The target is a YqcC-like domain-containing protein from Gammaproteobacteria.

Target sequence: MSDPERIDRAADLLLELEAELRRLGLWEEARPSDEALASPLPFCCDTLSFPQWLQFVFLERMKPLIEAGGPLPGQCGIAPMAEEWFAGSGIESKRLLRLLRDFDELLTQD

Starting nanobody, numbered sequentially along the chain: EVQLVESGGRLVRTGGSLRLSCAASGYTYSNIMMGWFRQAPGKEREVVAAIESFFGDTWYADSVKGRFTISRDNAKNTVYLQMNSLKPEDTAVYYCARLTLILPGYKHWSDLNYWGQGTQVTVSS

Here is the predicted structure of the unmutated complex.
């Protein structure tokens, strides 16, 4: 897949991801507290849930990369993390997991 | 299923250097956040360094900042810990493990069972 085509597909996937987070009631209107985002542990691993990480870290970092036309990360393993998180949640996550698998496939250049 | 294999631990003198390696197999996509941890005898396991391989961000515990460097070779699916200016208090078994975000029903990432056998680092005074 060409670089421009990859950027366009990534942009579409981000829009679908936001829409699905909203549909599932996982989109938060307020940011996590400054304290949560400043966790002393790596990558806020003790203060952010996986949906919060998607909304406040992943989406916020990806949007400017897409707007600039790249470069995009060349390896992505978000779907397995999501599978672990949602397995215990009781949330109907099938579509969200599909979107994340599509991201992993799109961004992983083997 | 993930297999993480630590290697490179040995006996070194105070002030010496050592590089640890963590090779991952059985995953392509699940190495998005990786960390190096250590456990000294009679102490709790602690996170020493971490790398988020999606954006490349790194993190270090205060006790090792400026002395240790975490890095990743994406082509080899391998994470490294370069340890310089080693001190006796760095003596521990070192583990690599996947970091994960808080899961429902868990209080802390360290509650997850991703630990291998580790690699022993001993720093002589």
């Amino acid at each position: 897949m060409s670089d421009p085509e990859r950027i366009d597909r990534a942009a579409d996937l981000l829009l679908e991801l936001e829409a699905e987070l909203r549909r599932l009631g996982l989109w938060e209107e307020a940011r996590p507290s400054d304290e949560a985002l400043a966790s002393p542990l790596p990558f806020c691993c003790d203060t952010l849930s996986f949906p919060q990480w998607l909304q406040f870290v992943f989406l916020e970092r990806m949007k400017p990369l897409i707007e600039a036309g790249g470069p995009l990360p060349g390896q992505c393993g978000i779907a397995p993390m999501a599978e672990e998180w949602f397995a215990g949640s009781g949330i109907e996550s099938k579509r969200l997991l599909r979107l994340l698998r599509d991201f992993d496939e799109l961004l992983t250049q083997d | 299923e993930v297999q993480l294999v630590e290697s490179g631990g040995r006996l070194v003198r105070t002030g010496g250097s050592l590089r640890l390696s963590c090779a991952a197999s059985g995953y392509t996509y699940s190495n998005i956040m990786m960390g190096w941890f250590r456990q000294a005898p009679g102490k709790e396991r602690e996170v020493v360094a971490a790398i988020e391989s999606f954006f490349g961000d790194t993190w270090y515990a205060d006790s090792v900042k400026g002395r240790f460097t975490i890095s990743r070779d994406n082509a080899k699916n391998t994470v490294y810990l370069q340890m310089n200016s080693l001190k006796p208090e760095d003596t521990a078994v070192y583990y690599c493990a996947r970091l994960t975000l808080i899961l429902p029903g868990y209080k802390h990432w360290s509650d997850l069972n991703y630990w291998g056998q580790g690699t022993q680092v001993t720093v002589s005074s």

All structures and binding outcomes here are computed predictions, and none has been checked by experiment.

## Round 1: positions 30, 52 and 57

In the prediction, p.Ser30Thr/p.Glu52Arg/p.Asp57Arg appeared to impair binding severely. In the starting binder's CDR2, Glu52 lay against target Phe43 and Asp57 formed a salt bridge with target Arg61, while Ser30 in CDR1 only grazed the surface. The variant could not be placed reliably. Arginine at 57 would plausibly repel target Arg61, but the three changes cannot be separated. The starting design remained the current lead.

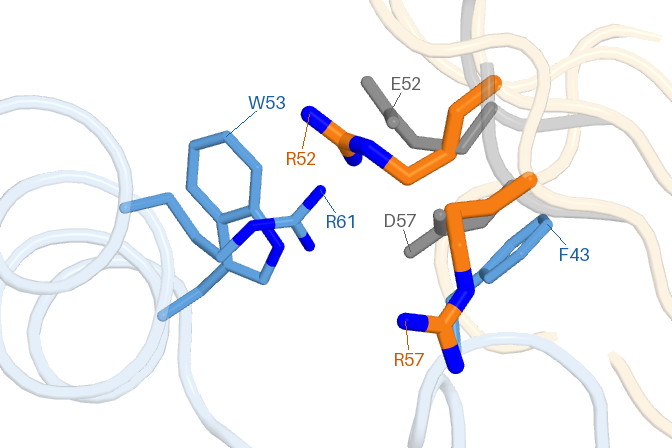
Changes p.Glu52Arg/p.Asp57Arg laid onto the earlier pose, with old side chains gray, new ones orange, and target Phe43, Trp53 and Arg61 blue. Each close-up shows one of several predicted models, with close polar atoms joined by dashes; the text follows the consensus of the predictions, so the two can differ.

## Round 2: positions 50 and 55

The binder bearing p.Ala50Gly/p.Phe55Leu was predicted to stick less well than the current lead. In CDR2, Ala50 had rested on target Pro42 and Phe43, and Phe55 on the target's helical Phe58, Arg61 and Met62. No convincing complex emerged. Both changes remove nonpolar surface, so either could have been responsible.

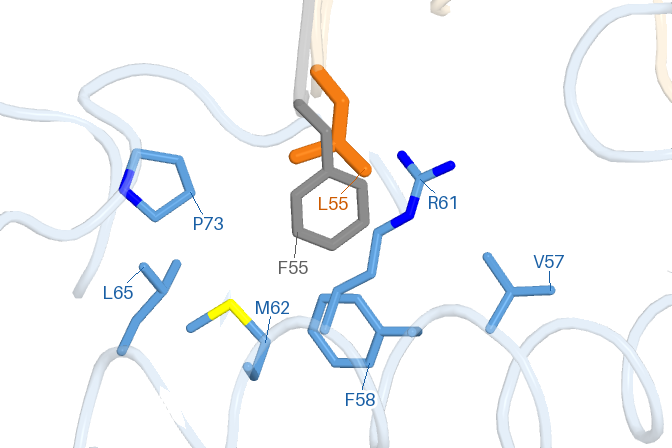
Change p.Phe55Leu beside target Phe58, Arg61 and Met62.

## Round 3: methionine at 52

Once p.Glu52Met was made, the modelled interaction stayed about as in the current lead. Methionine kept the contact with target Phe43 and reached target Trp53, while binder Leu101 picked up target Cys45. A flexible nonpolar chain suits such aromatic neighbours, but it brought no clear advantage and was not kept at this stage.

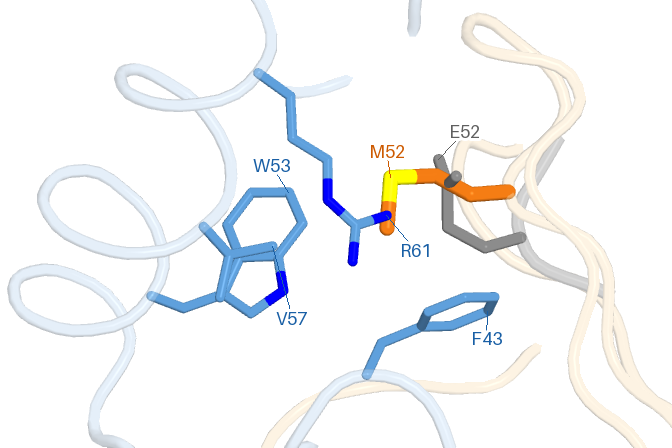
Change p.Glu52Met beside target Phe43 and Trp53.

## Round 4: isoleucine at 52

For p.Glu52Ile, the computed call was worse binding. No dependable pose showed what became of the contact with target Phe43. Since glutamate and methionine both fitted, I suspect shape mattered more than polarity: isoleucine branches next to the backbone, where they are slender.

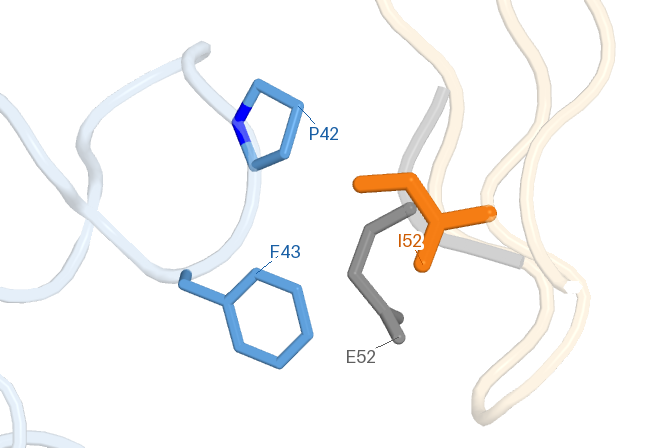
Change p.Glu52Ile beside target Pro42 and Phe43.

## Round 5: methionine at 50

The change p.Ala50Met appeared to weaken predicted binding. Alanine's methyl group had sat directly against the target loop at Pro42 and Phe43, and the variant's placement was uncertain. There was probably too little room for a longer side chain.

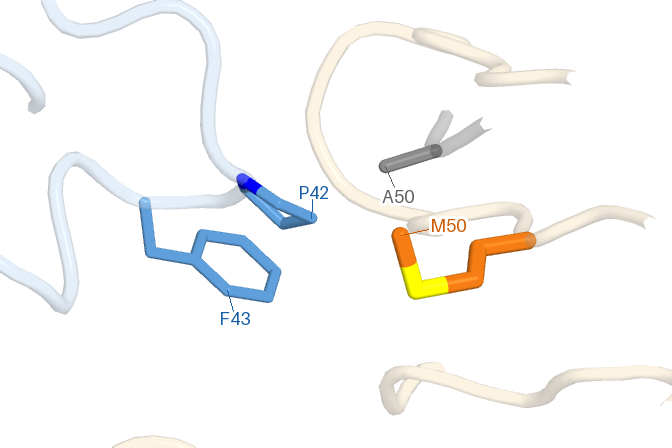
Change p.Ala50Met near target Pro42 and Phe43.

## Round 6: isoleucine at 55

With p.Phe55Ile, the binder was expected to stick about as well as the current lead. Isoleucine kept target Arg61 but traded target Phe58 and Met62 for Pro73, and binder Leu101 again met target Cys45. An aromatic ring therefore seemed dispensable here, although Phe55 was retained.

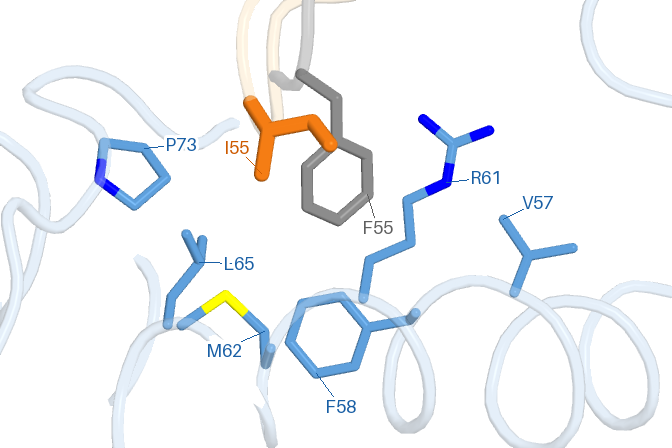
Change p.Phe55Ile among target Phe58, Arg61, Met62 and Pro73.

## Round 7: arginine at 55

Once p.Phe55Arg was introduced, the predicted interaction was undermined. Phenylalanine had covered target Phe58, Arg61 and Met62, whereas arginine yielded no trustworthy arrangement. A positive charge is probably unwelcome on a greasy patch that already carries an arginine.

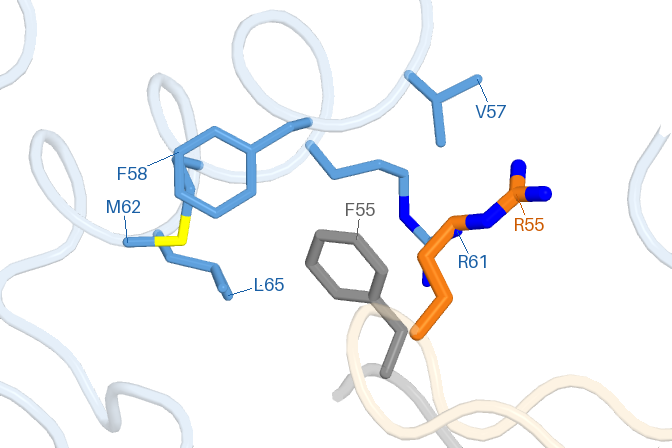
Change p.Phe55Arg laid onto the earlier pose, near target Phe58, Arg61 and Met62.

## Round 8: lysine at 55

The prediction for p.Phe55Lys was far worse binding. Again the binder could not be positioned with confidence. This supports the idea that a cation is a poor substitute for the ring beside target Arg61, though the contacts do not explain why lysine fared worse than arginine.

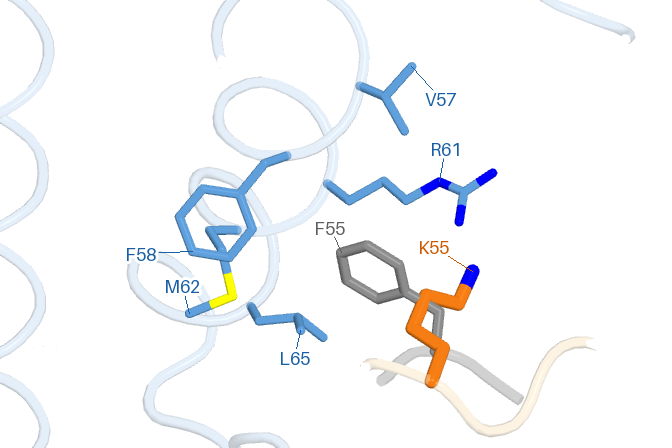
Change p.Phe55Lys near target Phe58, Arg61 and Met62.

## Round 9: positions 28 and 29

The pair p.Thr28Tyr/p.Tyr29Thr appeared to leave modelled binding essentially unchanged. In CDR1, Tyr29 had leaned on target Pro80, while Thr28 only brushed target Gln75. Afterwards Tyr28 lay on that proline and Thr29 had no lasting partner, so one tyrosine seemingly stood in for the other. The swap was not kept.

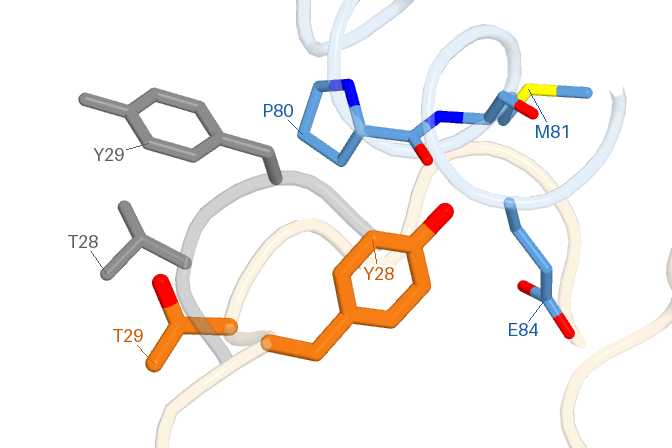
Changes p.Thr28Tyr/p.Tyr29Thr, with the old binder laid onto the new pose, near target Pro80, Met81 and Glu84.

## Round 10: valine at 102

The binder carrying p.Ile102Val was predicted to hold on less well than the current lead. Ile102, in CDR3, had rested on target Asp46 and Thr47 and hydrogen-bonded through its backbone to target Trp85. Shorter valine may have lost reach to that loop, but there was no reliable structure to confirm it.

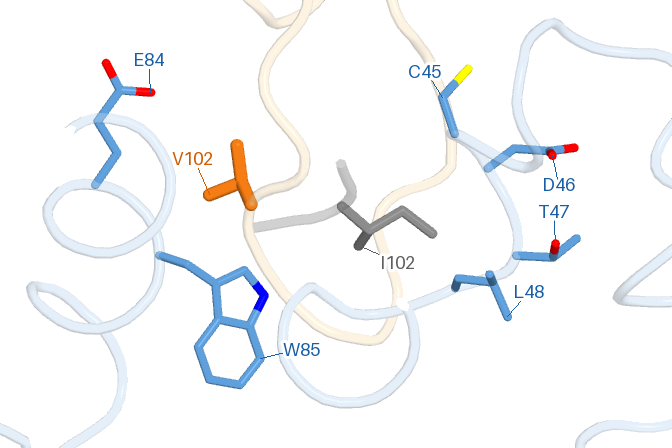
Change p.Ile102Val laid onto the earlier pose, near target Asp46, Thr47 and Trp85.

## Round 11: lysine at 102

Once p.Ile102Lys was made, the computed interaction was strengthened. Lys102 kept the bond to target Trp85 and replaced isoleucine's packing with backbone-to-backbone hydrogen bonds to target Cys45 and Leu48. Binder Leu101 also gained target Ser49. Since the new bonds involved the main chain, charge may have been secondary: lysine lacks the beta branch of isoleucine and valine, which perhaps let the two loops pair. This variant became the current lead.

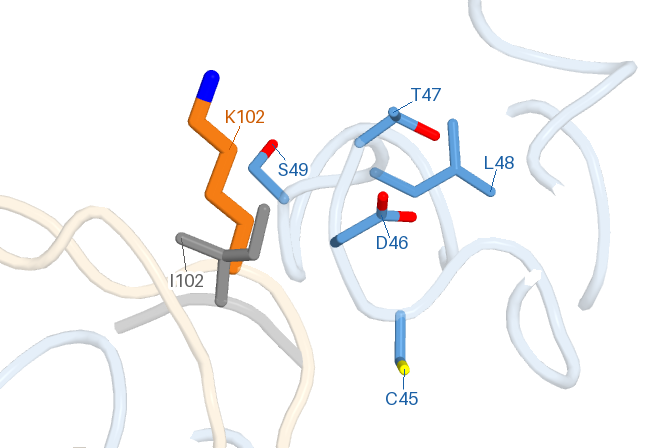
Change p.Ile102Lys along the target loop from Cys45 to Ser49.

## Round 12: positions 31 and 98

For p.Asn31Leu/p.Arg98Tyr, the modelled verdict was worse binding. Binder Asn31 had lacked a steady partner, and leucine there reached target Phe43, Gly77, Ile78 and Met81. However, replacing Arg98 in CDR3 removed a salt bridge to target Glu84, and tyrosine made no stable contact. The pose also shifted, taking binder Met33 off target Phe43 and Trp53, and binder Val47 off target Pro42. These losses apparently outweighed the gains, though neither change was tested alone.

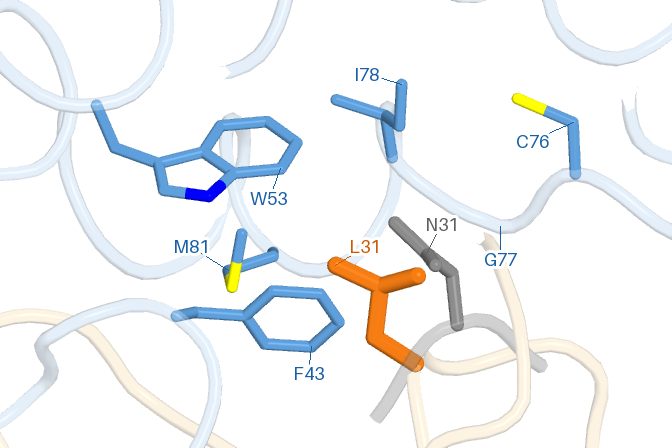
Change p.Asn31Leu among target Phe43, Gly77, Ile78 and Met81.

## Round 13: positions 55 and 100

Together, p.Phe55Gln/p.Thr100Asn appeared to damage predicted binding badly. In the current lead, Phe55 touched target Phe58, Arg61, Met62 and Pro73, whereas Thr100 in CDR3 only skimmed target Cys45 and Glu84. No credible pose resulted. A polar amide on the nonpolar patch is a plausible cause, but Asn100 could also have disturbed CDR3.

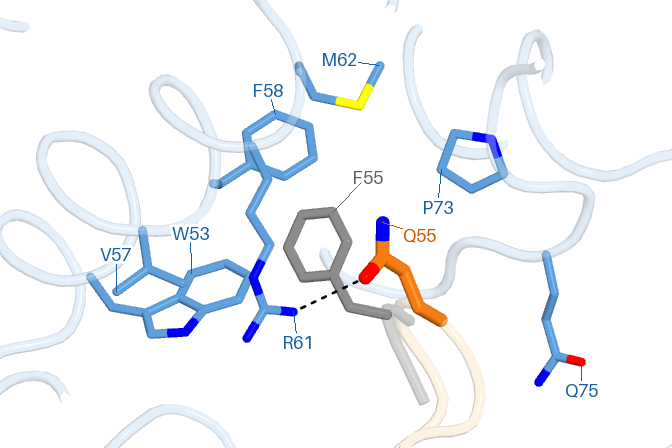
Change p.Phe55Gln near target Phe58, Arg61, Met62 and Pro73.

## Round 14: tyrosine at 55

The binder bearing p.Phe55Tyr was expected to stick less well than the current lead. Tyrosine stayed against target Arg61 and Pro73 and hydrogen-bonded to the backbone of target Phe58, but no longer packed against that residue or target Met62. Binder Trp59 lost target Phe43, while binder Asn74 gained a bond to target Gln75. The new hydrogen bonds presumably did not repay the lost packing.

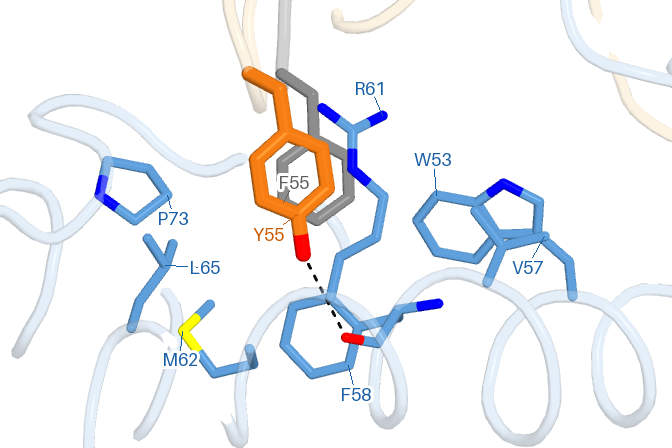
Change p.Phe55Tyr beside target Phe58, Arg61, Met62 and Pro73.

## Round 15: positions 54 and 103

With p.Phe54Val/p.Leu103Arg in place, the predicted interaction was greatly strengthened. In CDR2, Val54 kept target Phe58, Pro73, Cys76 and Ile78, while giving up Met62, Gln75 and Leu107. In CDR3, Arg103 lay on target Trp85 as leucine had, and added a hydrogen bond to the backbone of target Ala87.

Elsewhere, binder Ile32 reached target Trp53, and binder Trp59 bonded to the backbone of target Pro40. The smaller valine may have let the binder seat better, while arginine offers both a stem for packing and a polar tip. Their contributions were not separated, and both passed into the new current lead.

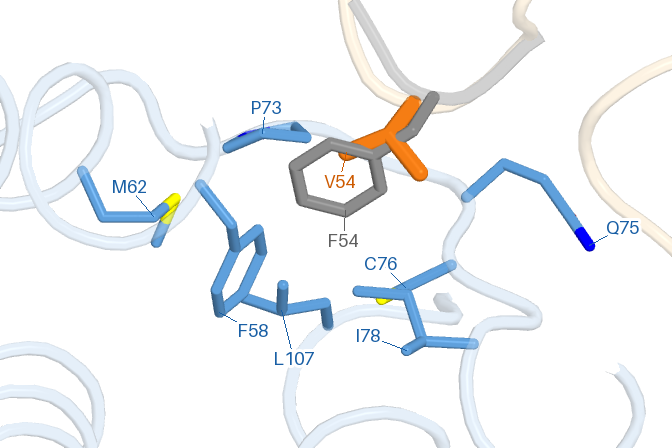
Change p.Phe54Val among target Phe58, Pro73, Cys76 and Ile78.

## Round 16: positions 53 and 57

The computed call on p.Ser53Arg/p.Asp57Ser was worse binding. In CDR2, Arg53 hydrogen-bonded to target Gln75, which serine had scarcely reached. Binder Ser57, however, kept only a hydrogen bond to target Arg61, losing aspartate's salt bridge and its contact with target Phe43. As in round 1, this suggests that the bridge mattered, without isolating it.

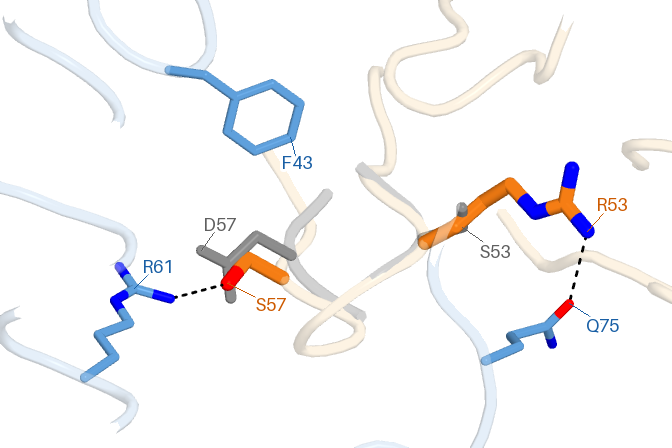
Changes p.Ser53Arg/p.Asp57Ser near target Phe43, Arg61 and Gln75.

## Round 17: positions 32, 52 and 101

The combination p.Ile32Leu/p.Glu52Met/p.Leu101Trp appeared to improve predicted binding. In CDR3, Trp101 kept leucine's contacts with target Cys45, Ser49, Phe50, Trp53 and Met81 and added Leu48. Its side chain hydrogen-bonded to the backbone of target Phe43, and its own backbone to target Trp85. Binder Met52 again spanned target Phe43 and Trp53. In CDR1, Leu32 kept target Met81 but exchanged Trp53, Gly77 and Ile78 for Pro80.

A large indole with a hydrogen-bond donor looks well suited to this aromatic site. Still, methionine had been neutral only in an earlier background, and the other changes were never tried singly, so the credit belongs to the set. All three were kept.

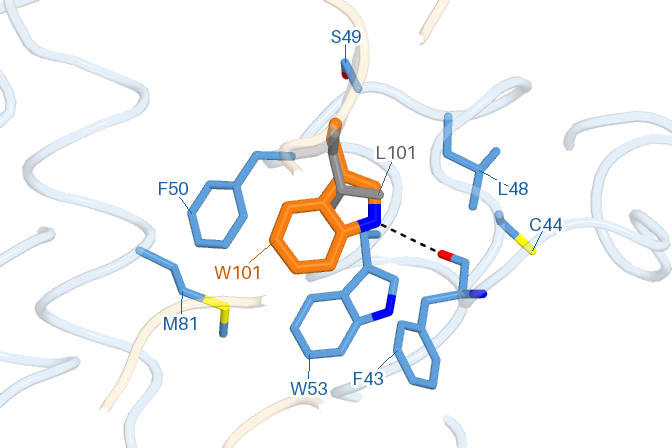
Change p.Leu101Trp among target Phe43, Leu48, Phe50, Trp53 and Met81.

## What the predictions favor

The best design overall came from round 17 and carried p.Ile32Leu/p.Glu52Met/p.Phe54Val/p.Leu101Trp/p.Ile102Lys/p.Leu103Arg. It was predicted to bind far better than the start, with a confidently modelled interface.

Final sequence: EVQLVESGGRLVRTGGSLRLSCAASGYTYSNLMMGWFRQAPGKEREVVAAIMSVFGDTWYADSVKGRFTISRDNAKNTVYLQMNSLKPEDTAVYYCARLTWKRPGYKHWSDLNYWGQGTQVTVSS

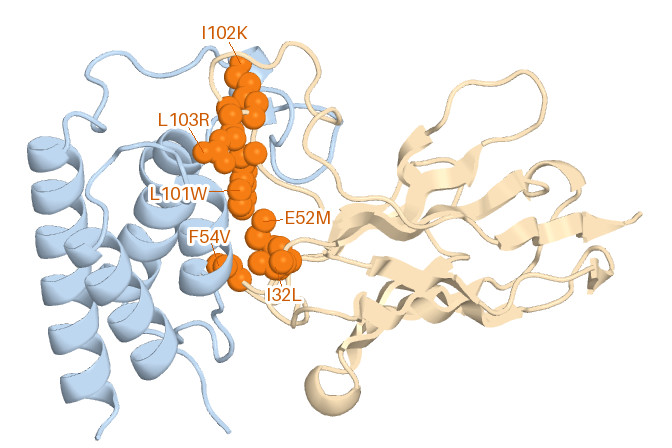
The whole final complex, with the target pale blue, the binder pale orange and side chains that differ from the start as orange spheres.

The predictions favor a binder that grips mainly through CDR2 and CDR3. In CDR2, that means small alanine at 50 against target Pro42 and Phe43, a slender methionine or glutamate at 52, and nonpolar phenylalanine or isoleucine at 55 beside target Arg61. In CDR3, they favor lysine at 102, with its backbone paired to target Cys45 and Leu48. Compact valine at 54, leucine at 32, tryptophan at 101 and arginine at 103 are supported only in combination. Binder Met33, Trp59 and Trp109 complete the cover over the target loop from Pro40 to Asp46.

The salt bridges from binder Asp57 to target Arg61 and from binder Arg98 to target Glu84 look worth preserving, although neither was removed alone. The predictions argue against bulk at binder position 50, beta branching at 52 or 102, and positive or polar groups at 55.